The target is acyl-coenzyme A thioesterase 13 from Bruchini.

Target sequence: MTLTVNHLMNTLKNSHKFDRVMKDIVLKVLKEGKCVAEMKVGEEHTNPIGGLHGGCSATLVDNISSYALLSHGKGAVASVSVDMHMTYIKGAKVGDTLKIEGRTMKVEKMLAFLEDEITNIETGHLLFKGSRTFFLSKL

Starting nanobody, numbered sequentially along the chain: DVQLQASGGGSVQAGGSLRLSCVASQNIVETAIMGWYRQVPGSQRERVALIRHIVNIYAGSVEGRFTISRDNAKNSIYLQMNNLKPEDSAVYYCRADFGGSYWGQGTQVTVSS

Folding the sequences together gives this model.
């Protein structure tokens, strides 16, 4: 098995755009509608009171679920997010390592359904859940 | 509308290399799903490689031999094809998914024994 490898991580490190928030992400799995990544929380990821910014966790779900869908095969088409729902269960702080897992639950002709979880890798605690629906372009 | 222009095809002996290029008419390659597909006569087009943002995906038959890449400044993607086999002979098409699906003109790759 060959993971997708990562000249592309320099793209994030050099980005002046919003995707720079993911510069420390490490992709672990990308296949068959599943994407697993890890990221250590740094100070740049936090809100003013020192916890992981809810927008950062949403960005992780947004991107990881889209990579998961891309790897499904039937989902490797242009798509538009119809919705994204985040459930914030427990916070994270600087130094925590996040595990982000996105899974394609179903691909229909015009819609795809994805679910995501973010856990603290050291404690095993569930931190955030996400769900998404994509509208798919015709082939 | 997005227009795509593929080039770089040709004939090589088995074991050889070729590099395909695809130039988009709009500044989209950074954000679109970009990819290469190939088709032999009588068959459906098959996915060879895709790139989107920080990820790329390959068909199992080409993994380790082909590399997709992107140059945002030139609005282009590339397919570096190494250790070519006769089974890689096909017309290669680039594709962009950006608000819709767009195909380039094909470029012929012929690998002889």
């Amino acid at each position: 098995m060959t993971l997708t490898v990562n000249h592309l991580m320099n793209t994030l490190k050099n980005s002046h755009k919003f995707d720079r928030v993911m510069k420390d992400i490490v992709l672990k799995v990308l296949k068959e509608g599943k994407c697993v990544a890890e990221m250590k929380v740094g100070e740049e990821h936090t809100n003013p009171i020192g916890g992981l910014h809810g927008g950062c966790s949403a960005t992780l779900v947004d991107n990881i679920s889209s990579y998961a869908l891309l790897s499904h095969g039937k989902g490797a088409v242009a798509s538009v997010s119809v919705d994204m729902h985040m459930t914030y269960i427990k916070g994270a702080k600087v130094g925590d390592t996040l595990k982000i897992e996105g899974r394609t639950m179903k691909v229909e002709k015009m819609l795809a359904f994805l679910e995501d979880e973010i856990t603290n890798i050291e404690t095993g605690h569930l931190l955030f859940k996400g769900s998404r629906t994509f509208f798919l372009s015709k082939l | 509308d997005v227009q795509l222009q593929a080039s770089g095809g040709g004939s090589v002996q088995a074991g050889g290399s070729l590099r395909l290029s695809c130039v988009a008419s709009q500044n989209i390659v950074e954000t679109a799903i970009m990819g290469w597909y190939r088709q032999v006569p009588g068959s459906q087009r098959e996915r060879v490689a895709l790139i989107r943002h920080i990820v790329n995906i390959y068909a199992g038959s080409v993994e380790g031999r082909f590399t997709i890449s992107r140059d945002n400044a030139k609005n282009s993607i590339y397919l570096q094809m190494n250790n070519l086999k006769p089974e890689d002979s096909a017309v290669y098409y680039c594709r962009a998914d950006f608000g819709g699906s767009y195909w380039g003109q094909g470029t012929q790759v012929t690998v002889s024994s």

All structures and effects on binding described here are computed predictions, not measurements.

The first mutant combines Ile57 to Val in CDR2 with Asp97 to Glu in CDR3, and its predicted affinity is higher than that of the starting nanobody. Val57 keeps the isoleucine's contacts with target Leu30, Leu70 and Ser71. The longer Glu97 still rests on target Val77, but gives up packing and a backbone hydrogen bond at Ala78 for a hydrogen bond to Ser137. Binder Tyr37, Arg47 and Arg95 also gain contacts, with target Leu139, the Leu70 backbone and Val77, respectively. Both substitutions are carried forward in the template, the design on which subsequent mutants are built.

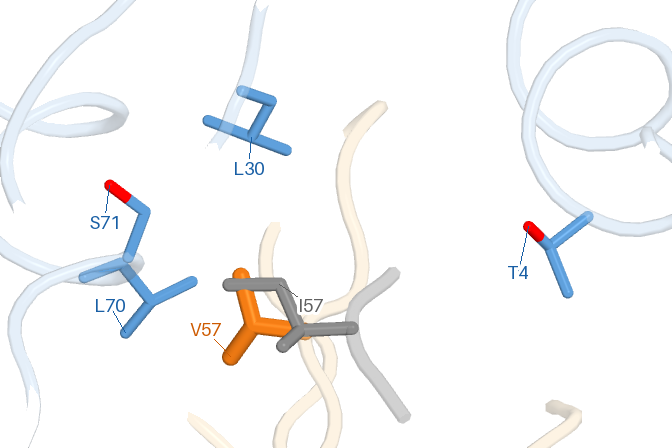
Ile57 to Val beside target Thr4, Leu30, Leu70 and Ser71, with the old side chain in gray, the new one in orange and target residues in blue. Each close-up shows one of several predicted models, with close polar atoms joined by dashes; the text counts only contacts that most of the models share.

Following Ile51 to Val and Val57 to Thr, both in CDR2, the nanobody is expected to bind much less tightly than the template. Ile51 normally packs against target Leu8, and Val57 against Leu30, Leu70 and Ser71, whereas the mutant has no reliable binding pose. Shortening one hydrophobic side chain and placing a hydroxyl near leucines could each be costly.

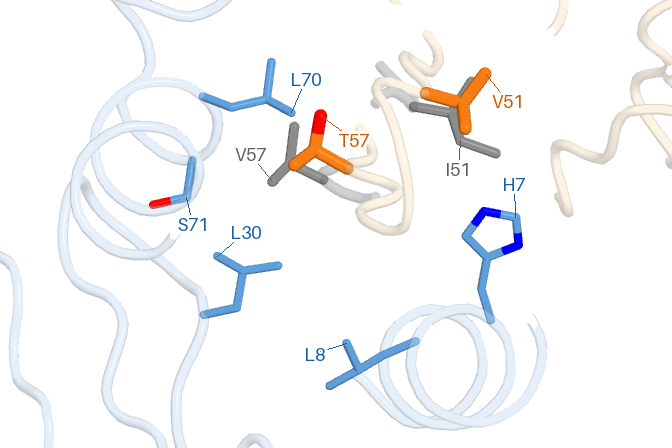
Val57 to Thr and Ile51 to Val, with target His7, Leu8, Leu30, Leu70 and Ser71.

Computationally, the mutant carrying Ile54 to Phe in CDR2 compares unfavorably with the template. Ile54 lies among target Leu8, Leu12, Ile25 and Tyr67. The phenyl ring retains the last two but exchanges Leu8 and Leu12 for Met22 and Leu27. Binder Ile51 also loses Leu8, and binder His53 loses Asp19, suggesting that the larger side chain displaces its neighbors in the loop.

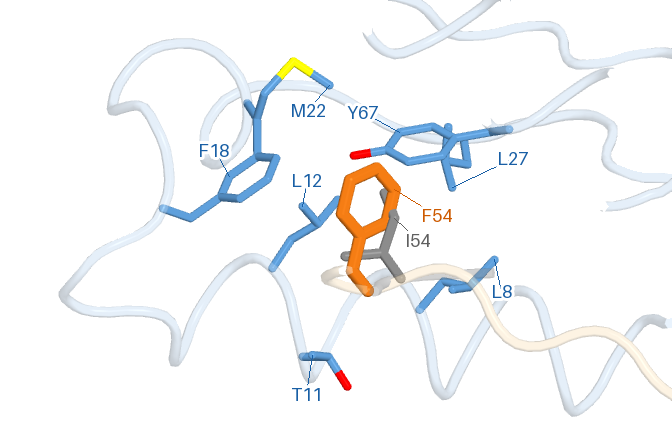
Ile54 to Phe, with target Leu8, Leu12, Met22, Leu27 and Tyr67.

Once His53 to Gln and Val55 to Ile are introduced in CDR2, the nanobody becomes a far weaker predicted binder. In the template, His53 hydrogen-bonds to target Asp19 and Tyr67 and packs against both and Leu12, while Val55 contacts Leu30 and Tyr67. The mutant cannot be placed with confidence. Either losing the flat imidazole ring or crowding position 55 might be responsible.

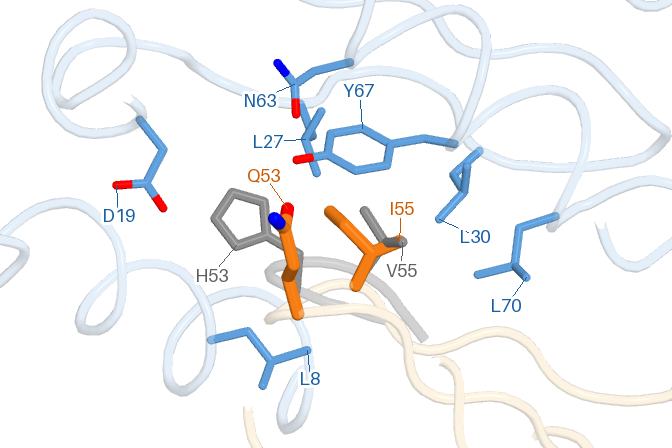
Val55 to Ile and His53 to Gln, overlaid on the template pose, with target Asp19, Leu30 and Tyr67.

Predicted affinity after Arg52 to Thr in CDR2 is much lower. The arginine donates a hydrogen bond to Ser66 on a target helix, and with threonine no dependable complex emerges. A short, β-branched side chain may fail to reach this helix or may disturb the loop.

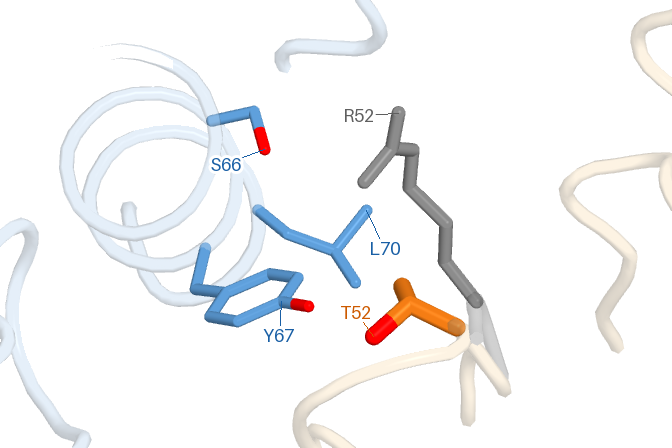
Arg52 to Thr, overlaid on the template pose, with target Ser66, Tyr67 and Leu70.

With Ser101 to Tyr in CDR3, the nanobody is expected to bind far less tightly. Ser101 only grazes target Lys138, yet the mutant has no well-defined pose. So light a contact does not explain the loss, although there may be too little room for an aromatic ring.

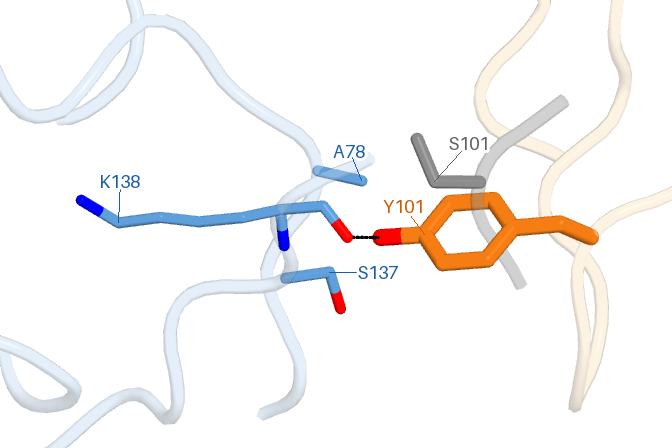
Ser101 to Tyr, with target Ala78, Ser137 and Lys138.

In the calculations, the mutant carrying Val55 to Ile and Val57 to Ile compares very poorly with the template, and its placement is uncertain. The two valines share target Leu30 and between them cover Tyr67, Leu70 and Ser71. The starting nanobody accommodates Ile57, and both mutants containing Ile55 fare badly, so crowding at position 55 is plausible, though never tested alone.

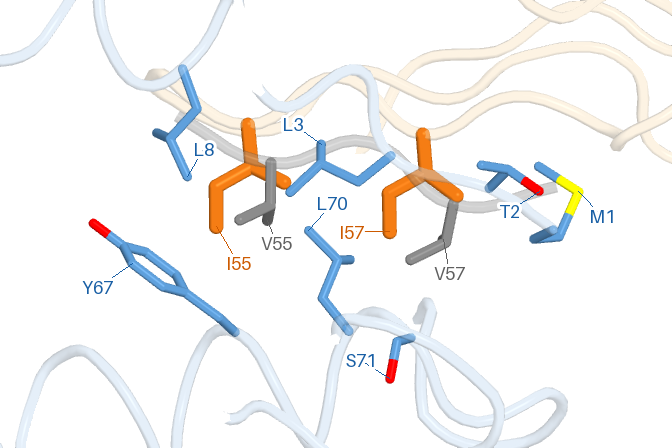
Val55 to Ile and Val57 to Ile, with target Leu8, Tyr67, Leu70 and Ser71.

Introducing Tyr58 to Arg at the end of CDR2 gives a much weaker predicted binder, with no convincing pose. Tyr58 has no persistent contact with the target, so the interface offers no direct explanation. The ring may help support the nanobody's own structure.

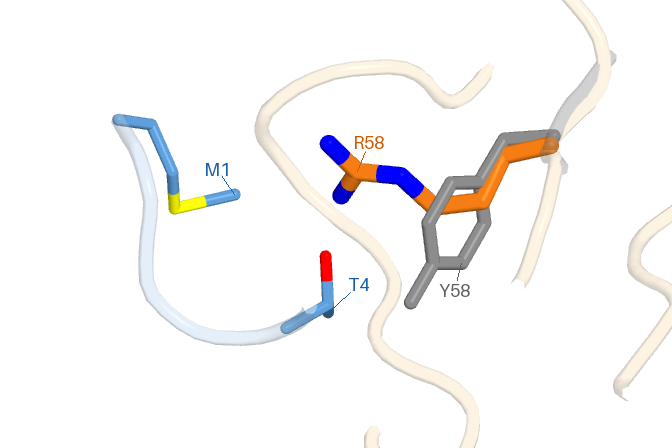
Tyr58 to Arg, overlaid on the template pose, with target Met1 and Thr4.

Computed affinity following Leu50 to Val and Val57 to Thr is much lower. Both original CDR2 residues pack against target Leu70, and the mutant does not dock reliably. Less hydrophobic cover for that leucine is a possible cause. Thr57 has now appeared in two poor mutants, but each time with a second substitution.

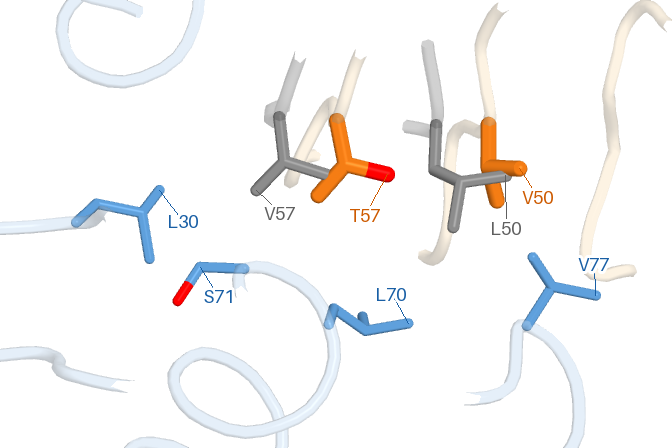
Val57 to Thr and Leu50 to Val, with target Leu30, Leu70, Ser71 and Val77.

Following the reversion of Glu97 to Asp, the nanobody is predicted to bind less tightly. Asp97 packs against target Ala78 and lacks the glutamate's Val77 contact and Ser137 hydrogen bond. Binder Ile33 and Arg95 also lose Val77, and binder Ile51 loses Leu8. Since the charge is unchanged, the extra methylene of glutamate appears to provide useful reach, and probably contributes to the first mutant's gain.

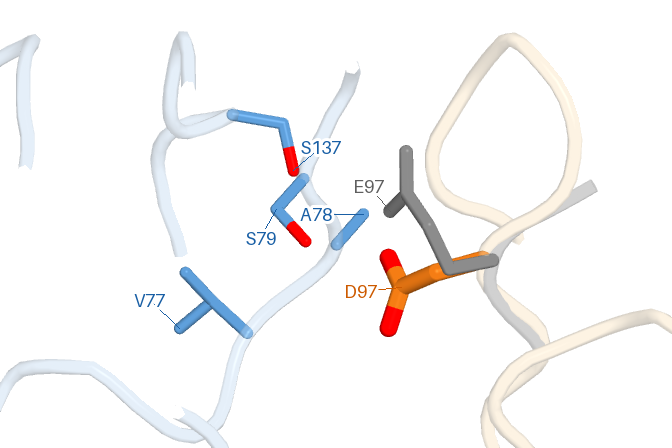
Glu97 to Asp, with target Val77, Ala78, Ser79 and Ser137.

Computationally, His53 to Ser compares unfavorably with the template. Serine preserves the hydrogen bond and packing with target Tyr67, but no longer engages Asp19 or Leu12. Binder Val57 loses target Leu30 and Ser71, although binder Glu97 gains Ser79. A small hydroxyl side chain seems unable to span the two polar partners that histidine bridges.

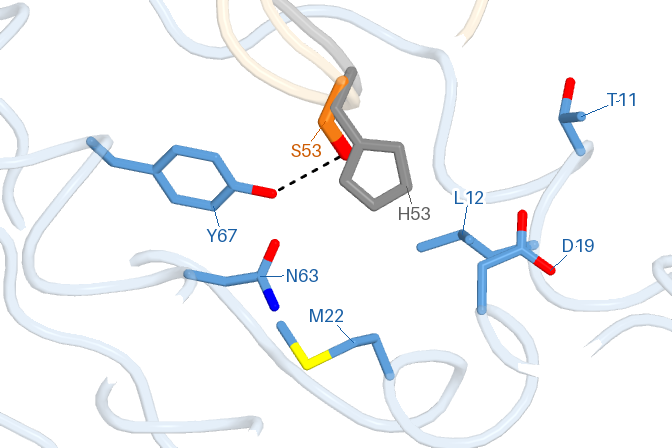
His53 to Ser, with target Leu12, Asp19 and Tyr67.

Once Ile54 to Met and Ser101 to Tyr are combined, the nanobody becomes a far weaker binder in the prediction. No trustworthy pose remains to show whether methionine could fill the isoleucine's place among target Leu8, Leu12, Ile25 and Tyr67. Tyr101 alone gives a similar outcome, so little can be inferred about Met54.

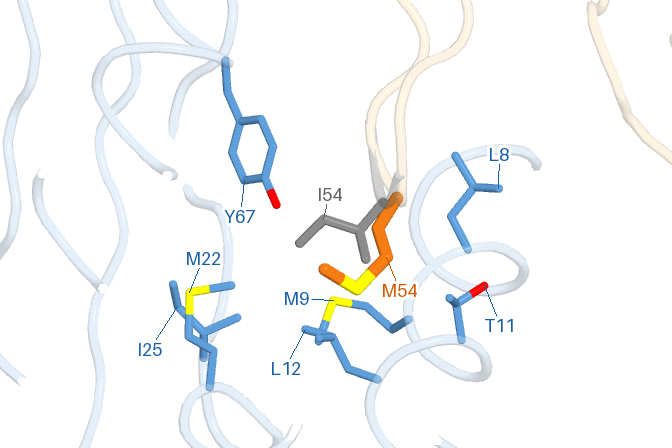
Ile54 to Met, overlaid on the template pose, with target Leu8, Leu12, Ile25 and Tyr67.

Predicted affinity with Asn56 to Pro in CDR2 is much lower, and the binding mode is unresolved. Asn56 makes only glancing contact with target Thr4, Leu8 and Leu30. Proline restricts the backbone and removes its amide hydrogen, which could distort the loop that presents the neighboring Val55 and Val57.

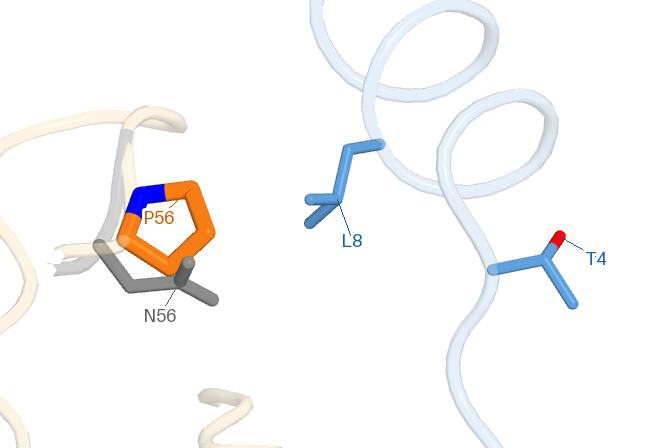
Asn56 to Pro, with target Thr4 and Leu8.

Following Leu50 to Tyr, the nanobody is expected to bind much less tightly. Leu50 packs against target Leu70, while the tyrosine mutant finds no consistent pose. A large ring with a polar tip may fit poorly at this aliphatic contact.

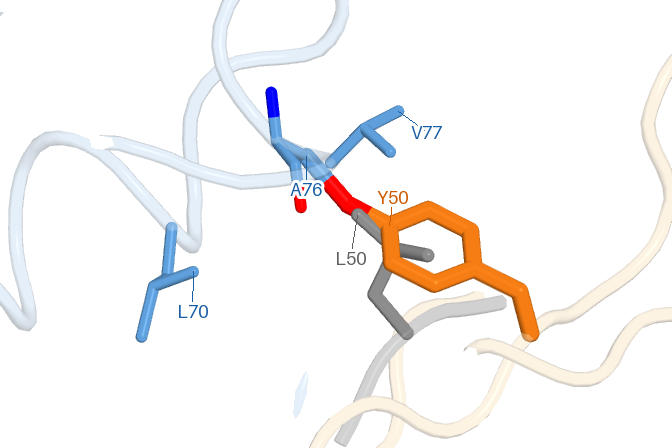
Leu50 to Tyr, with target Leu70, Ala76 and Val77.

Computationally, the mutant carrying Arg52 to Gln and Ser101 to Asn compares favorably with the template. Gln52 only brushes target Ser66, Tyr67 and Leu70, while Asn101 turns a marginal contact into a hydrogen bond with the Lys138 backbone. Binder Arg95 gains a hydrogen bond to target Ser137, Glu97 packs against target Ser79, and Glu30 forms a salt bridge with target Lys17, although Ile51 loses target Leu8. Firmer attachment to the target's C-terminal loop may explain the gain, but neither substitution can be credited separately. Both enter the template.

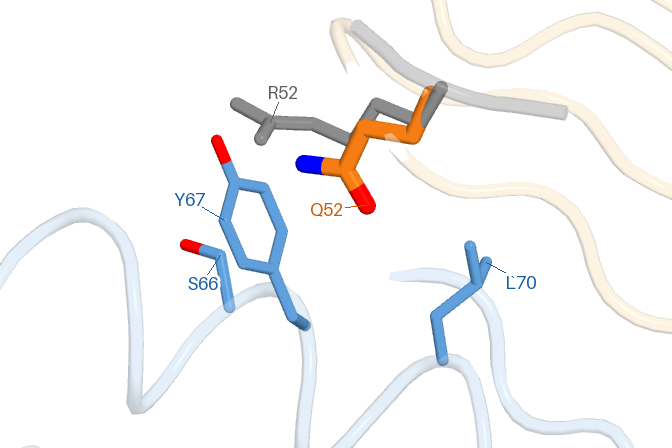
Arg52 to Gln, with target Ser66, Tyr67 and Leu70.

Once Asn56 to Asp is introduced, the nanobody becomes a tighter predicted binder. In the updated template Asn56 hydrogen-bonds to target Thr4, whereas Asp56 bonds to His7, whose imidazole is a suitable partner for a carboxylate. The loop appears to settle differently: binder Ile51 regains target Leu8, His53 gains Leu12, and Ile54 trades Leu8 for Thr11. The salt bridge from binder Glu30 to target Lys17 disappears, suggesting that it is dispensable. Asp56 is carried forward.

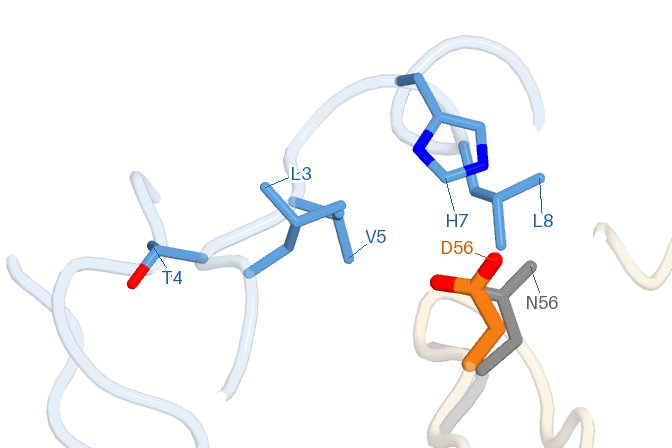
Asn56 to Asp, with target Thr4, His7 and Leu8.

Computed affinity following Leu50 to Ser in CDR2 and Arg95 to Lys in CDR3 is much lower. Leu50 now packs against target Leu70 and Val77, but serine scarcely reaches Leu70. Arg95 packs against target Val77 and hydrogen-bonds to Ser137 and the Lys138 backbone, whereas lysine merely skims Val77 and Leu139. Binder Glu97 also shifts from target Ser79 and Ser137 to Ala78. Both the lost hydrophobic bulk and the missing guanidinium group, which can donate several hydrogen bonds, may contribute.

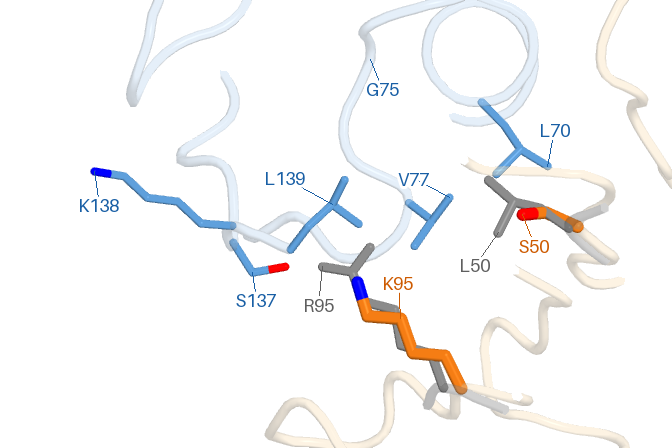
Arg95 to Lys and Leu50 to Ser, with target Leu70, Val77, Ser137, Lys138 and Leu139.

With Ile51 to Leu, the nanobody is expected to bind far less tightly. Ile51 packs against target Leu8, and its isomer yields no credible pose. Size and hydrophobicity are conserved, so the position of the branch may matter, either for this contact or for the shape of CDR2.

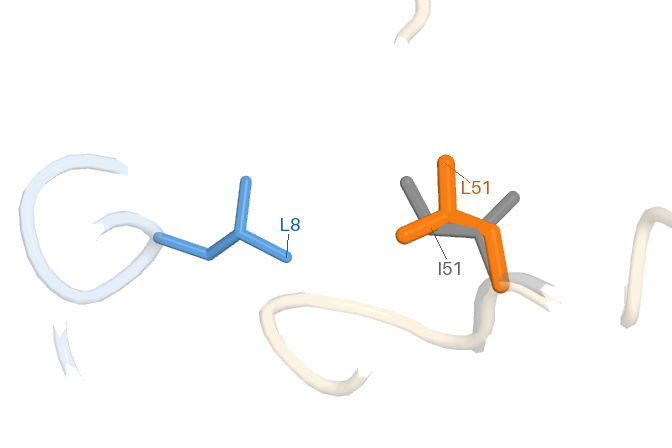
Ile51 to Leu, overlaid on the template pose, with target Leu8.

The best design overall carries Arg52 to Gln, Asn56 to Asp, Ile57 to Val, Asp97 to Glu and Ser101 to Asn. Its predicted binding is far better than that of the starting nanobody, and its interface is modelled with confidence.

Final sequence: DVQLQASGGGSVQAGGSLRLSCVASQNIVETAIMGWYRQVPGSQRERVALIQHIVDVYAGSVEGRFTISRDNAKNSIYLQMNNLKPEDSAVYYCRAEFGGNYWGQGTQVTVSS

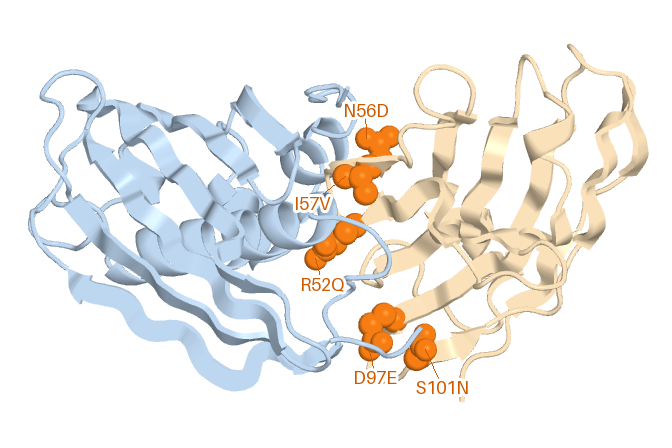
The final complex, with the target in pale blue, the nanobody in pale orange and side chains that differ from the start as orange spheres.

For this target, the predictions favor compact aliphatic side chains in CDR2: Leu50 against target Leu70 and Val77, Ile51 against Leu8, Ile54 among Thr11, Leu12, Ile25 and Tyr67, and Val55 and Val57 around Leu30. Polar residues of suitable reach lie between them, with His53 bridging target Asp19 and Tyr67, Asp56 meeting His7, and Gln52 hydrogen-bonding to Ser66 in the final model. In CDR3, the favored combination is Arg95 and Glu97, which pack against target Val77 and bond to Ser137, with the small amide of Asn101 bonding to the Lys138 backbone. Framework Tyr37 and Trp103 cover target Leu139.

The predictions argue against bulky aromatics at binder positions 50, 54 and 101, short side chains at 52, 53 and 97, proline at 56 and arginine at 58. Even leucine in place of Ile51 is strongly disfavored, so chemical similarity alone is a poor guide at this interface.